The target is bacterial orotate phosphoribosyltransferase.

Target sequence: MDRTIELLKKSDALLDGHFLLSSSKHTRKYIQCAKLIENPVYCQEVAEKIAQRVKEAGIKVDLCVGPAMGGIIIAYEVARALGVKAIFTERVDNIMTLRRGFDIKEGTNVIIVEDVITTGKSSFETVDVVKKYGAKVNALTSIVNRSSVDEINGFKVLSATKLEIETFDPDKLPEDLKDTPAVKPGSRK

Starting minibinder sequence: DAERRRQIARTRAQIAFLEYLYIAKREEAAGAPFDYMEALRVFNRLFAPFEDEDDQDIEIILQPAFLSPAQFEEAYRREMAFNRRLLARLLQ

Here is the predicted structure of the unmutated complex.
């Protein structure tokens, strides 16, 4: 078993069950990376794995940028493993923004650090912020890559693990799910 | 009630996004590059009224954008039919 998957299970960050999504689709699995991140030892271990993959790919990094909230802590730990600084972006009126007096110098080599990458939505909103400062984003990184690809819109995705989660239509549920009630998972994360 | 009205509006946004992707994927089949950043801008506009609280739902909405034009045709038919049936049930 993949060590990162093992840690996700041990921390209850990867849940097995019967989940009902807002799309009315059903799943067997649900991820809450905050549960892994709350354990600093586990968080440090996955951050070192991410940093290792960044180094192996030969990617230059001067700065880690983590979109809030989920990216703040993991970006800090990846930055520690790489020997660089970490900052974070956050939404102001649903617009990804750099605040807190953080600055990004022109020409800075940045990686984006997230807890989970699915479609790259928050990552690309953060890429736009970074580019506004004249800096470059050299990779997208995460604890979990849930996309079907290792590159999105020309950006490499480097992650501690990759995990695809199957969805089901309500009229074609597998037999084992038919007999258990569906639970709506937590929201806002 | 309020939850039913929210579900109706969300389902309509999903249908509208699929209609956008249909056009974009036909252009890709004709040789135009697929512009994923434009797809994200369209997604953001259509889903702005909804707090997207679950990354897995975002994946479901956006996953068809990663399909080749040939693969997209079947996914489009299936997802559009599903969402139109869901909308019809919600409107009853």

Every structure and effect on binding described here comes from computation, and none from experiment.

## Candidate 1

Q: What does A9R do in the binder's first helix?

A: Predicted binding is unchanged, so the parent sequence, the best design so far, stays as it is. Neither alanine nor the much longer arginine makes steady contact with the target.

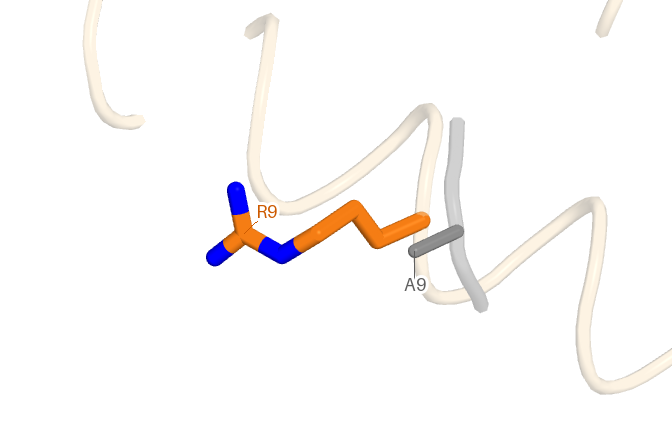
A9R, with the old side chain gray and the new one orange; target residues, blue in other close-ups, are too distant to appear. Dashes in these pictures mark polar contacts in a single prediction; the description keeps to bonds found in a majority of the models.

## Candidate 2

Q: What happens when E59Q removes a charge from binder helix 3?

A: The candidate ranks about level, and E59 stays. Glutamate rests against target T118 and forms a salt bridge with target R146. Glutamine instead hydrogen-bonds to that arginine's side chain and backbone, which may compensate.

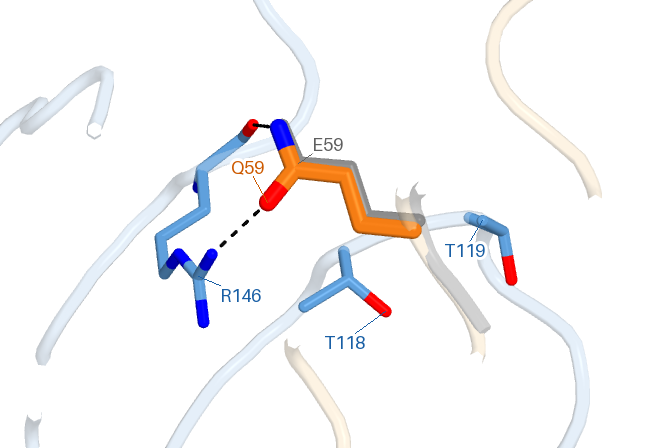
E59Q beside target T118, T119 and R146.

## Candidate 3

Q: How does Q56E fare in the binder's loop between helices 2 and 3?

A: The predicted effect is neutral, and Q56 remains. Both residues touch target L21, Y30 and R146. Glutamate shifts a hydrogen bond from the backbone of target K29 to that of I31 and adds a salt bridge with R146, perhaps offset by the cost of drawing a charge out of water.

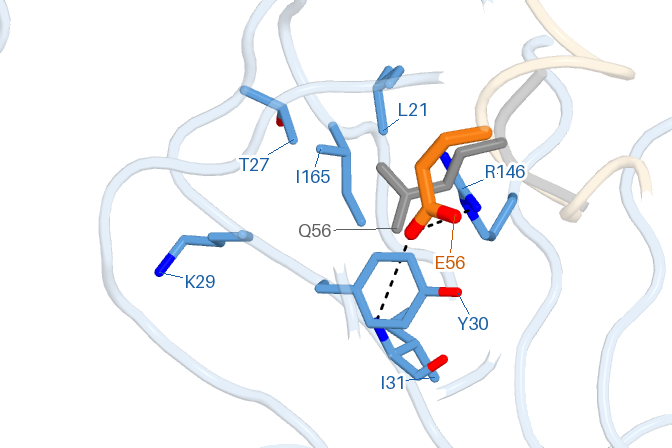
Q56E among target L21, K29, Y30, I31 and R146.

## Candidate 4

Q: What comes of D55E in the same loop?

A: No real change in affinity is expected, and D55 stays. Aspartate only grazes the target, whereas the longer glutamate hydrogen-bonds to target T118. Elsewhere, binder L40 loses contact with target F124, possibly cancelling the gain.

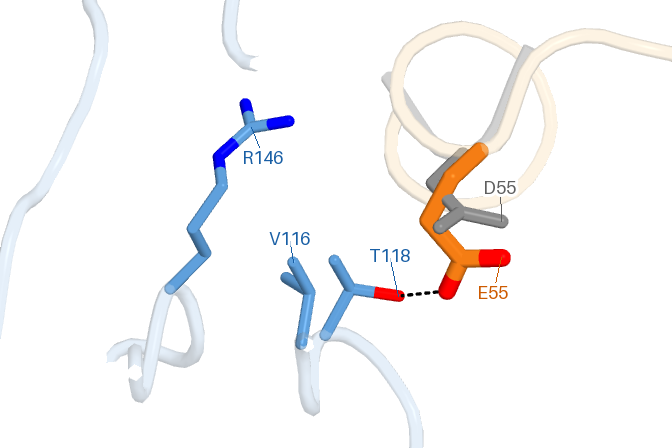
D55E near target V116, T118 and R146.

## Candidate 5

Q: What if E53Y places an aromatic ring in this loop?

A: It ranks about the same and is not adopted. Glutamate has no steady partner, while tyrosine lies against target S22 and S23. Binder Q14 and D52 also gain contacts there, but R10 leaves target S22 and D57 loses a hydrogen bond to it. Target K184 loses its salt bridge with binder E3 and sits near the like charge of R10. The exchange appears even.

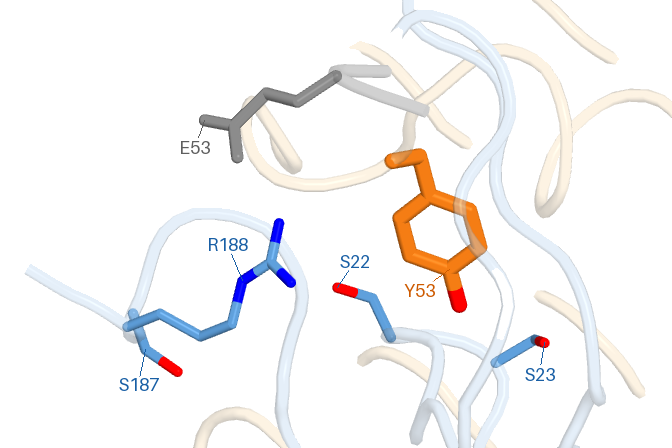
E53Y with target S22, S23, S187 and R188.

## Candidate 6

Q: How does F43Y in binder helix 2 compare?

A: Predicted binding holds steady, and F43 is retained. Either ring lies against target K121, and the added hydroxyl finds no new partner.

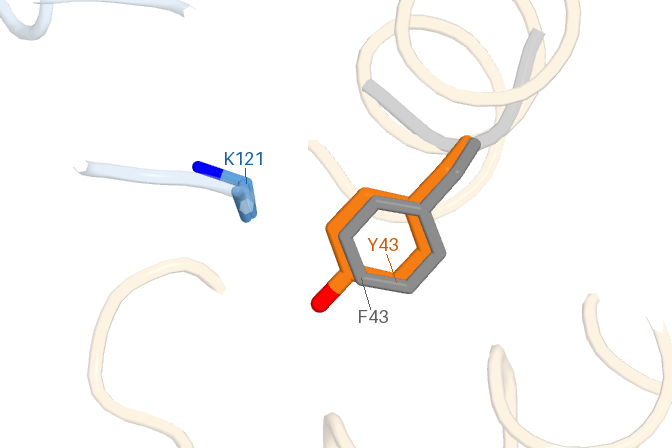
F43Y beside target K121.

## Candidate 7

Q: What about the neighbouring replacement, N44H?

A: The ranking hardly moves, so N44 stays. Asparagine hydrogen-bonds to target K121 and E125, while histidine makes no lasting contact. Those bonds may contribute little, or a new contact between binder F66 and target S147 may offset them.

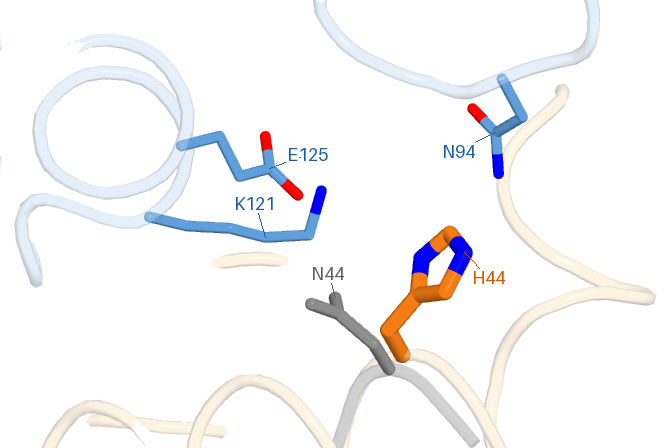
N44H near target N94, K121 and E125.

## Candidate 8

Q: What is the effect of Q7H in binder helix 1?

A: Affinity is expected to be similar, and Q7 remains. Glutamine brushes target S22 and S24, and histidine forms a hydrogen bond to S24. Such a bond may merely replace one with water.

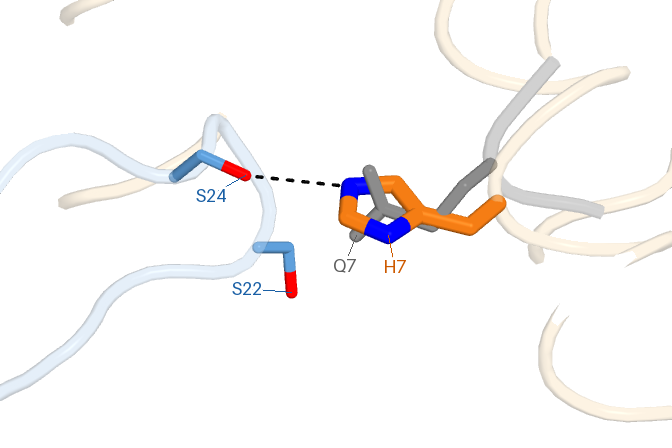
Q7H beside target S22 and S24.

## Candidate 9

Q: How does Q14R, farther along that helix, fare?

A: It is expected to enhance affinity and enters the parent sequence. Glutamine scarcely reaches target S23. Arginine lies against it and hydrogen-bonds to the backbone of target S22, suggesting that a longer donor suits this serine-rich loop.

More distant shifts may also matter. Binder E51 gains a hydrogen bond to target N94 and binder E59 gains one to T119, while binder D54 and Q56 lose some packing.

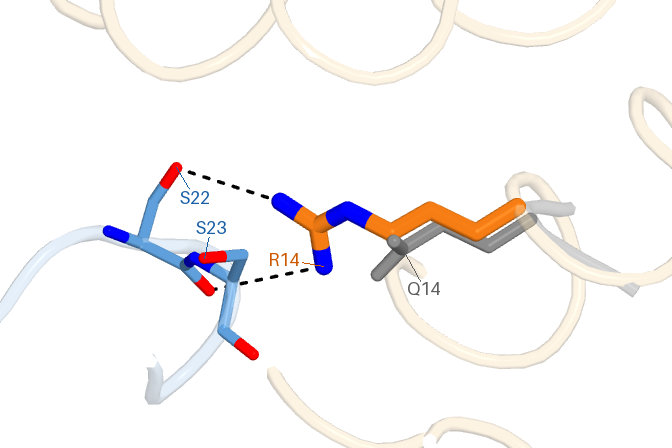
Q14R next to target S22 and S23.

## Candidate 10

Q: What happens when M37K adds a charge to binder helix 2?

A: Predicted binding is reduced, and M37 stays. Methionine sits against target F124, whereas lysine forms a salt bridge with target D128. Binder Y36 also loses its contact with target I152 and its hydrogen bond to the T119 backbone. The ion pair seems a poor substitute for nonpolar packing here.

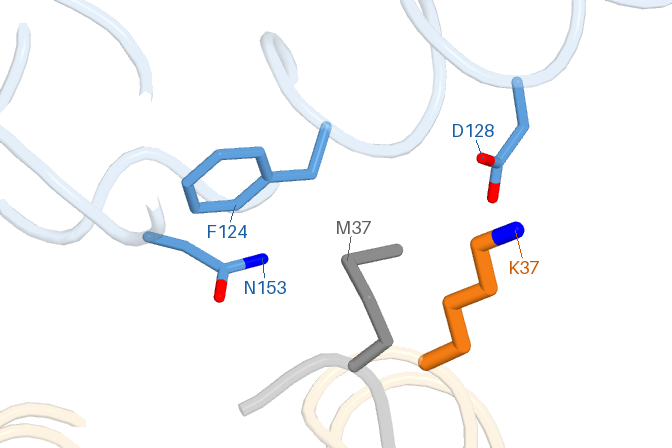
M37K with target F124, D128 and N153.

## Candidate 11

Q: What does the charge reversal E3R do in binder helix 1?

A: Its predicted effect is neutral, and it is not kept. Although E3 pairs with target K184 in the starting design, it has no steady contact in the current parent sequence, and arginine finds none either.

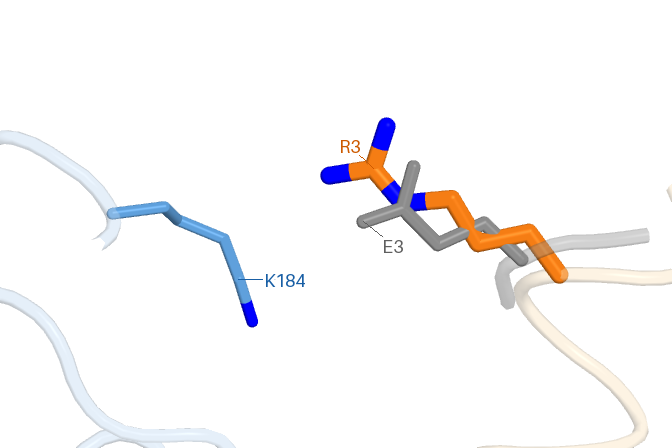
E3R near target K184.

## Candidate 12

Q: How does Q56M in the binder loop compare?

A: It ranks lower, so Q56 remains. Methionine touches target L21, T27, Y30, R146 and I165 but gives up glutamine's hydrogen bond to R146, and binder L86 loses contact with target S24. Since glutamate is tolerated in an earlier parent sequence, a polar partner for R146 may matter more than broad contact.

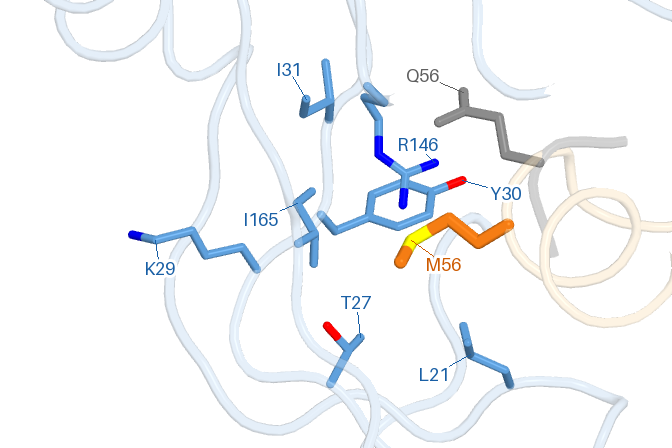
Q56M among target L21, T27, Y30, R146 and I165.

## Candidate 13

Q: What follows from pairing R10Q in binder helix 1 with E79L in helix 4?

A: The predicted effect is strongly negative, and neither is kept. R10's hydrogen bond to the backbone of target S22 disappears, as does E79's salt bridge with target K25. The new residues only skim those partners. Either loss could be costly, but their effects cannot be separated.

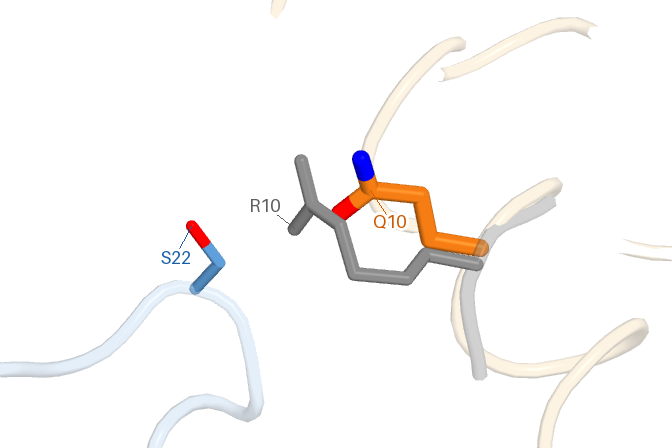
R10Q beside target S22.

## Candidate 14

Q: What if E59D shortens the acid in binder helix 3?

A: This is expected to reduce affinity, and E59 stays. In this parent sequence, glutamate hydrogen-bonds to target T119 and touches K121. Aspartate bonds to target T118 instead. Because the charge is the same, reach is the likely difference.

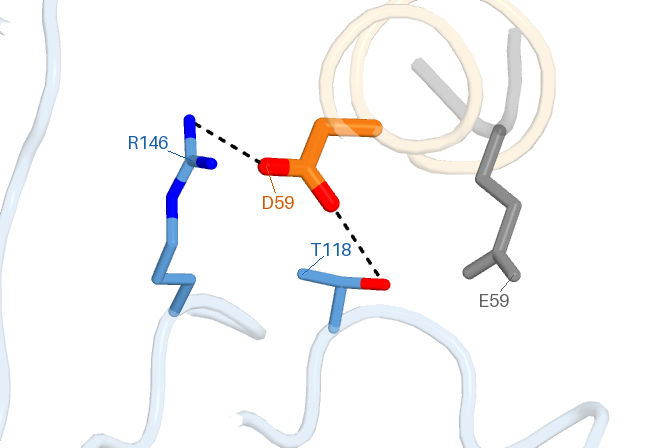
E59D near target T118 and R146, with the old binder overlaid on the new pose.

## Candidate 15

Q: How do L40I in binder helix 2 and Q63L in helix 3 fare together?

A: Predicted binding is improved, and both join the parent sequence. I40 keeps leucine's contacts with target K121 and F124. L63 trades a hydrogen bond to the target R146 backbone for packing against T118 and T119, whose methyl groups may suit a nonpolar neighbour. Binder I60 and L62 also gain contacts with target I165 and K121, respectively. Neither replacement is tested alone, so the credit belongs to the pair.

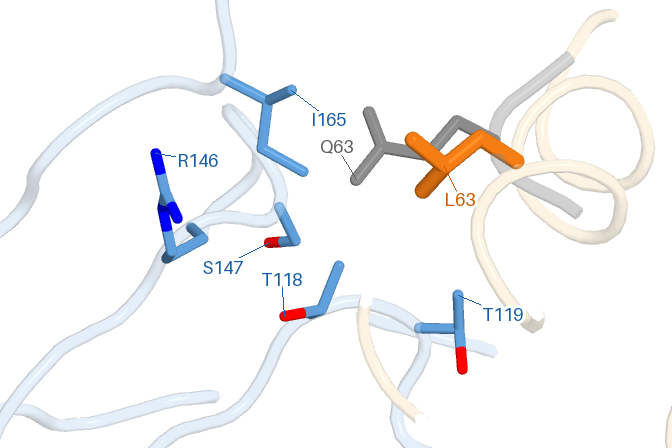
Q63L with target T118, T119, R146, S147 and I165.

## Candidate 16

Q: What does E59Y do in binder helix 3?

A: The candidate ranks lower, and E59 is retained. Tyrosine leans on target K121 but loses glutamate's packing and hydrogen bond with T119. With aspartate also unfavorable and glutamine tolerated earlier, this position appears to prefer a polar side chain of glutamate's length.

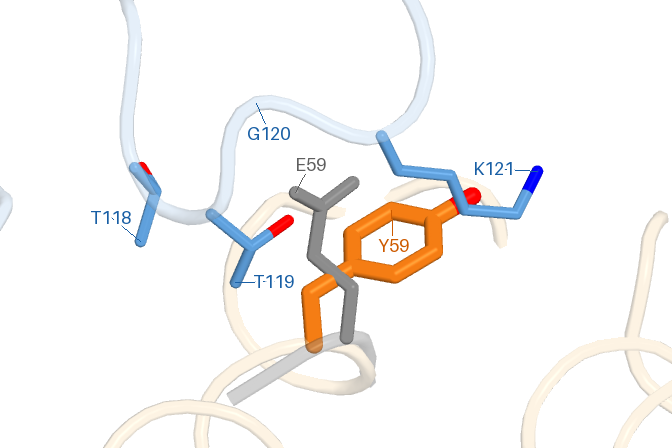
E59Y beside target T118, T119, G120 and K121.

## Candidate 17

Q: What comes of F66L, farther along helix 3?

A: The predicted effect is positive, and L66 is carried forward. Phenylalanine touches target T119 and I152, while leucine keeps only I152. Elsewhere, binder D57 gains hydrogen bonds to target S22 as R10 loses one, binder Q56 meets target Y30, and binder L62 leaves target K121. The smaller residue may let the binder settle differently, but the local contacts alone do not explain the gain.

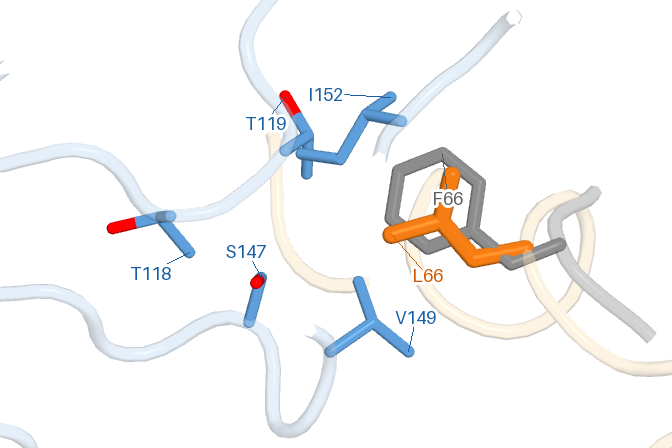
F66L near target T119, S147, V149 and I152.

## Candidate 18

Q: What happens with N44W in binder helix 2 and F82W in helix 4?

A: Predicted binding is sharply reduced, and neither is adopted. W44 touches target K121 but loses the hydrogen bonds to K121 and E125. W82 keeps target S24, K25 and P170, loses D169 and bonds to the S23 backbone. Binder E51, Q56 and E59 also lose contacts.

N44H sheds the same asparagine bonds without penalty in an earlier parent sequence, so bulk is a plausible cause, though neither tryptophan can be singled out.

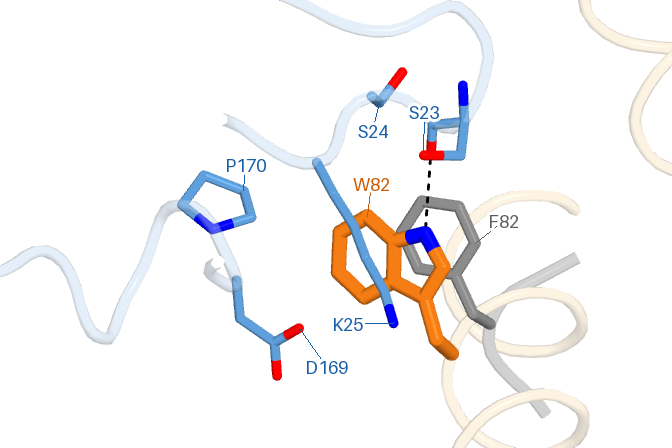
F82W among target S23, S24, K25, D169 and P170.

## What the predictions favor

The best design is candidate 17, which carries Q14R, L40I, Q63L and F66L. It ranks far higher than the start, and its interface is predicted with confidence.

Final sequence: DAERRRQIARTRARIAFLEYLYIAKREEAAGAPFDYMEAIRVFNRLFAPFEDEDDQDIEIILLPALLSPAQFEEAYRREMAFNRRLLARLLQ

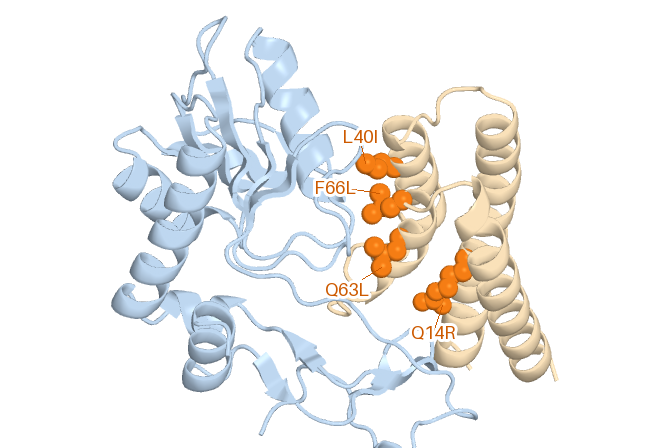
The final complex, with the target pale blue, the binder pale orange and side chains that differ from the start as orange spheres.

Along target S22 to K25, the predictions favor mostly polar partners. Binder R10 and R14 reach the serine loop, D55 and D57 hydrogen-bond to it, and E79 pairs with K25. Nearby, binder F82 covers target S24, K25, D169 and P170, and binder R85 forms a salt bridge with D169.

Across target T118, T119, K121, F124 and I152, they favor largely nonpolar packing. Medium-sized side chains at binder M37, I40, L62, L63 and L66 supply it, alongside the rings of Y36 and F43. Binder positions 56 and 59 do best with polar side chains the length of glutamine or glutamate.

The predictions argue against lysine at binder position 37, methionine at 56, aspartate or tyrosine at 59, and especially the pairs R10Q with E79L and N44W with F82W. An extra hydrogen bond or salt bridge often leaves predicted affinity unchanged, so each new contact should be weighed against what it displaces.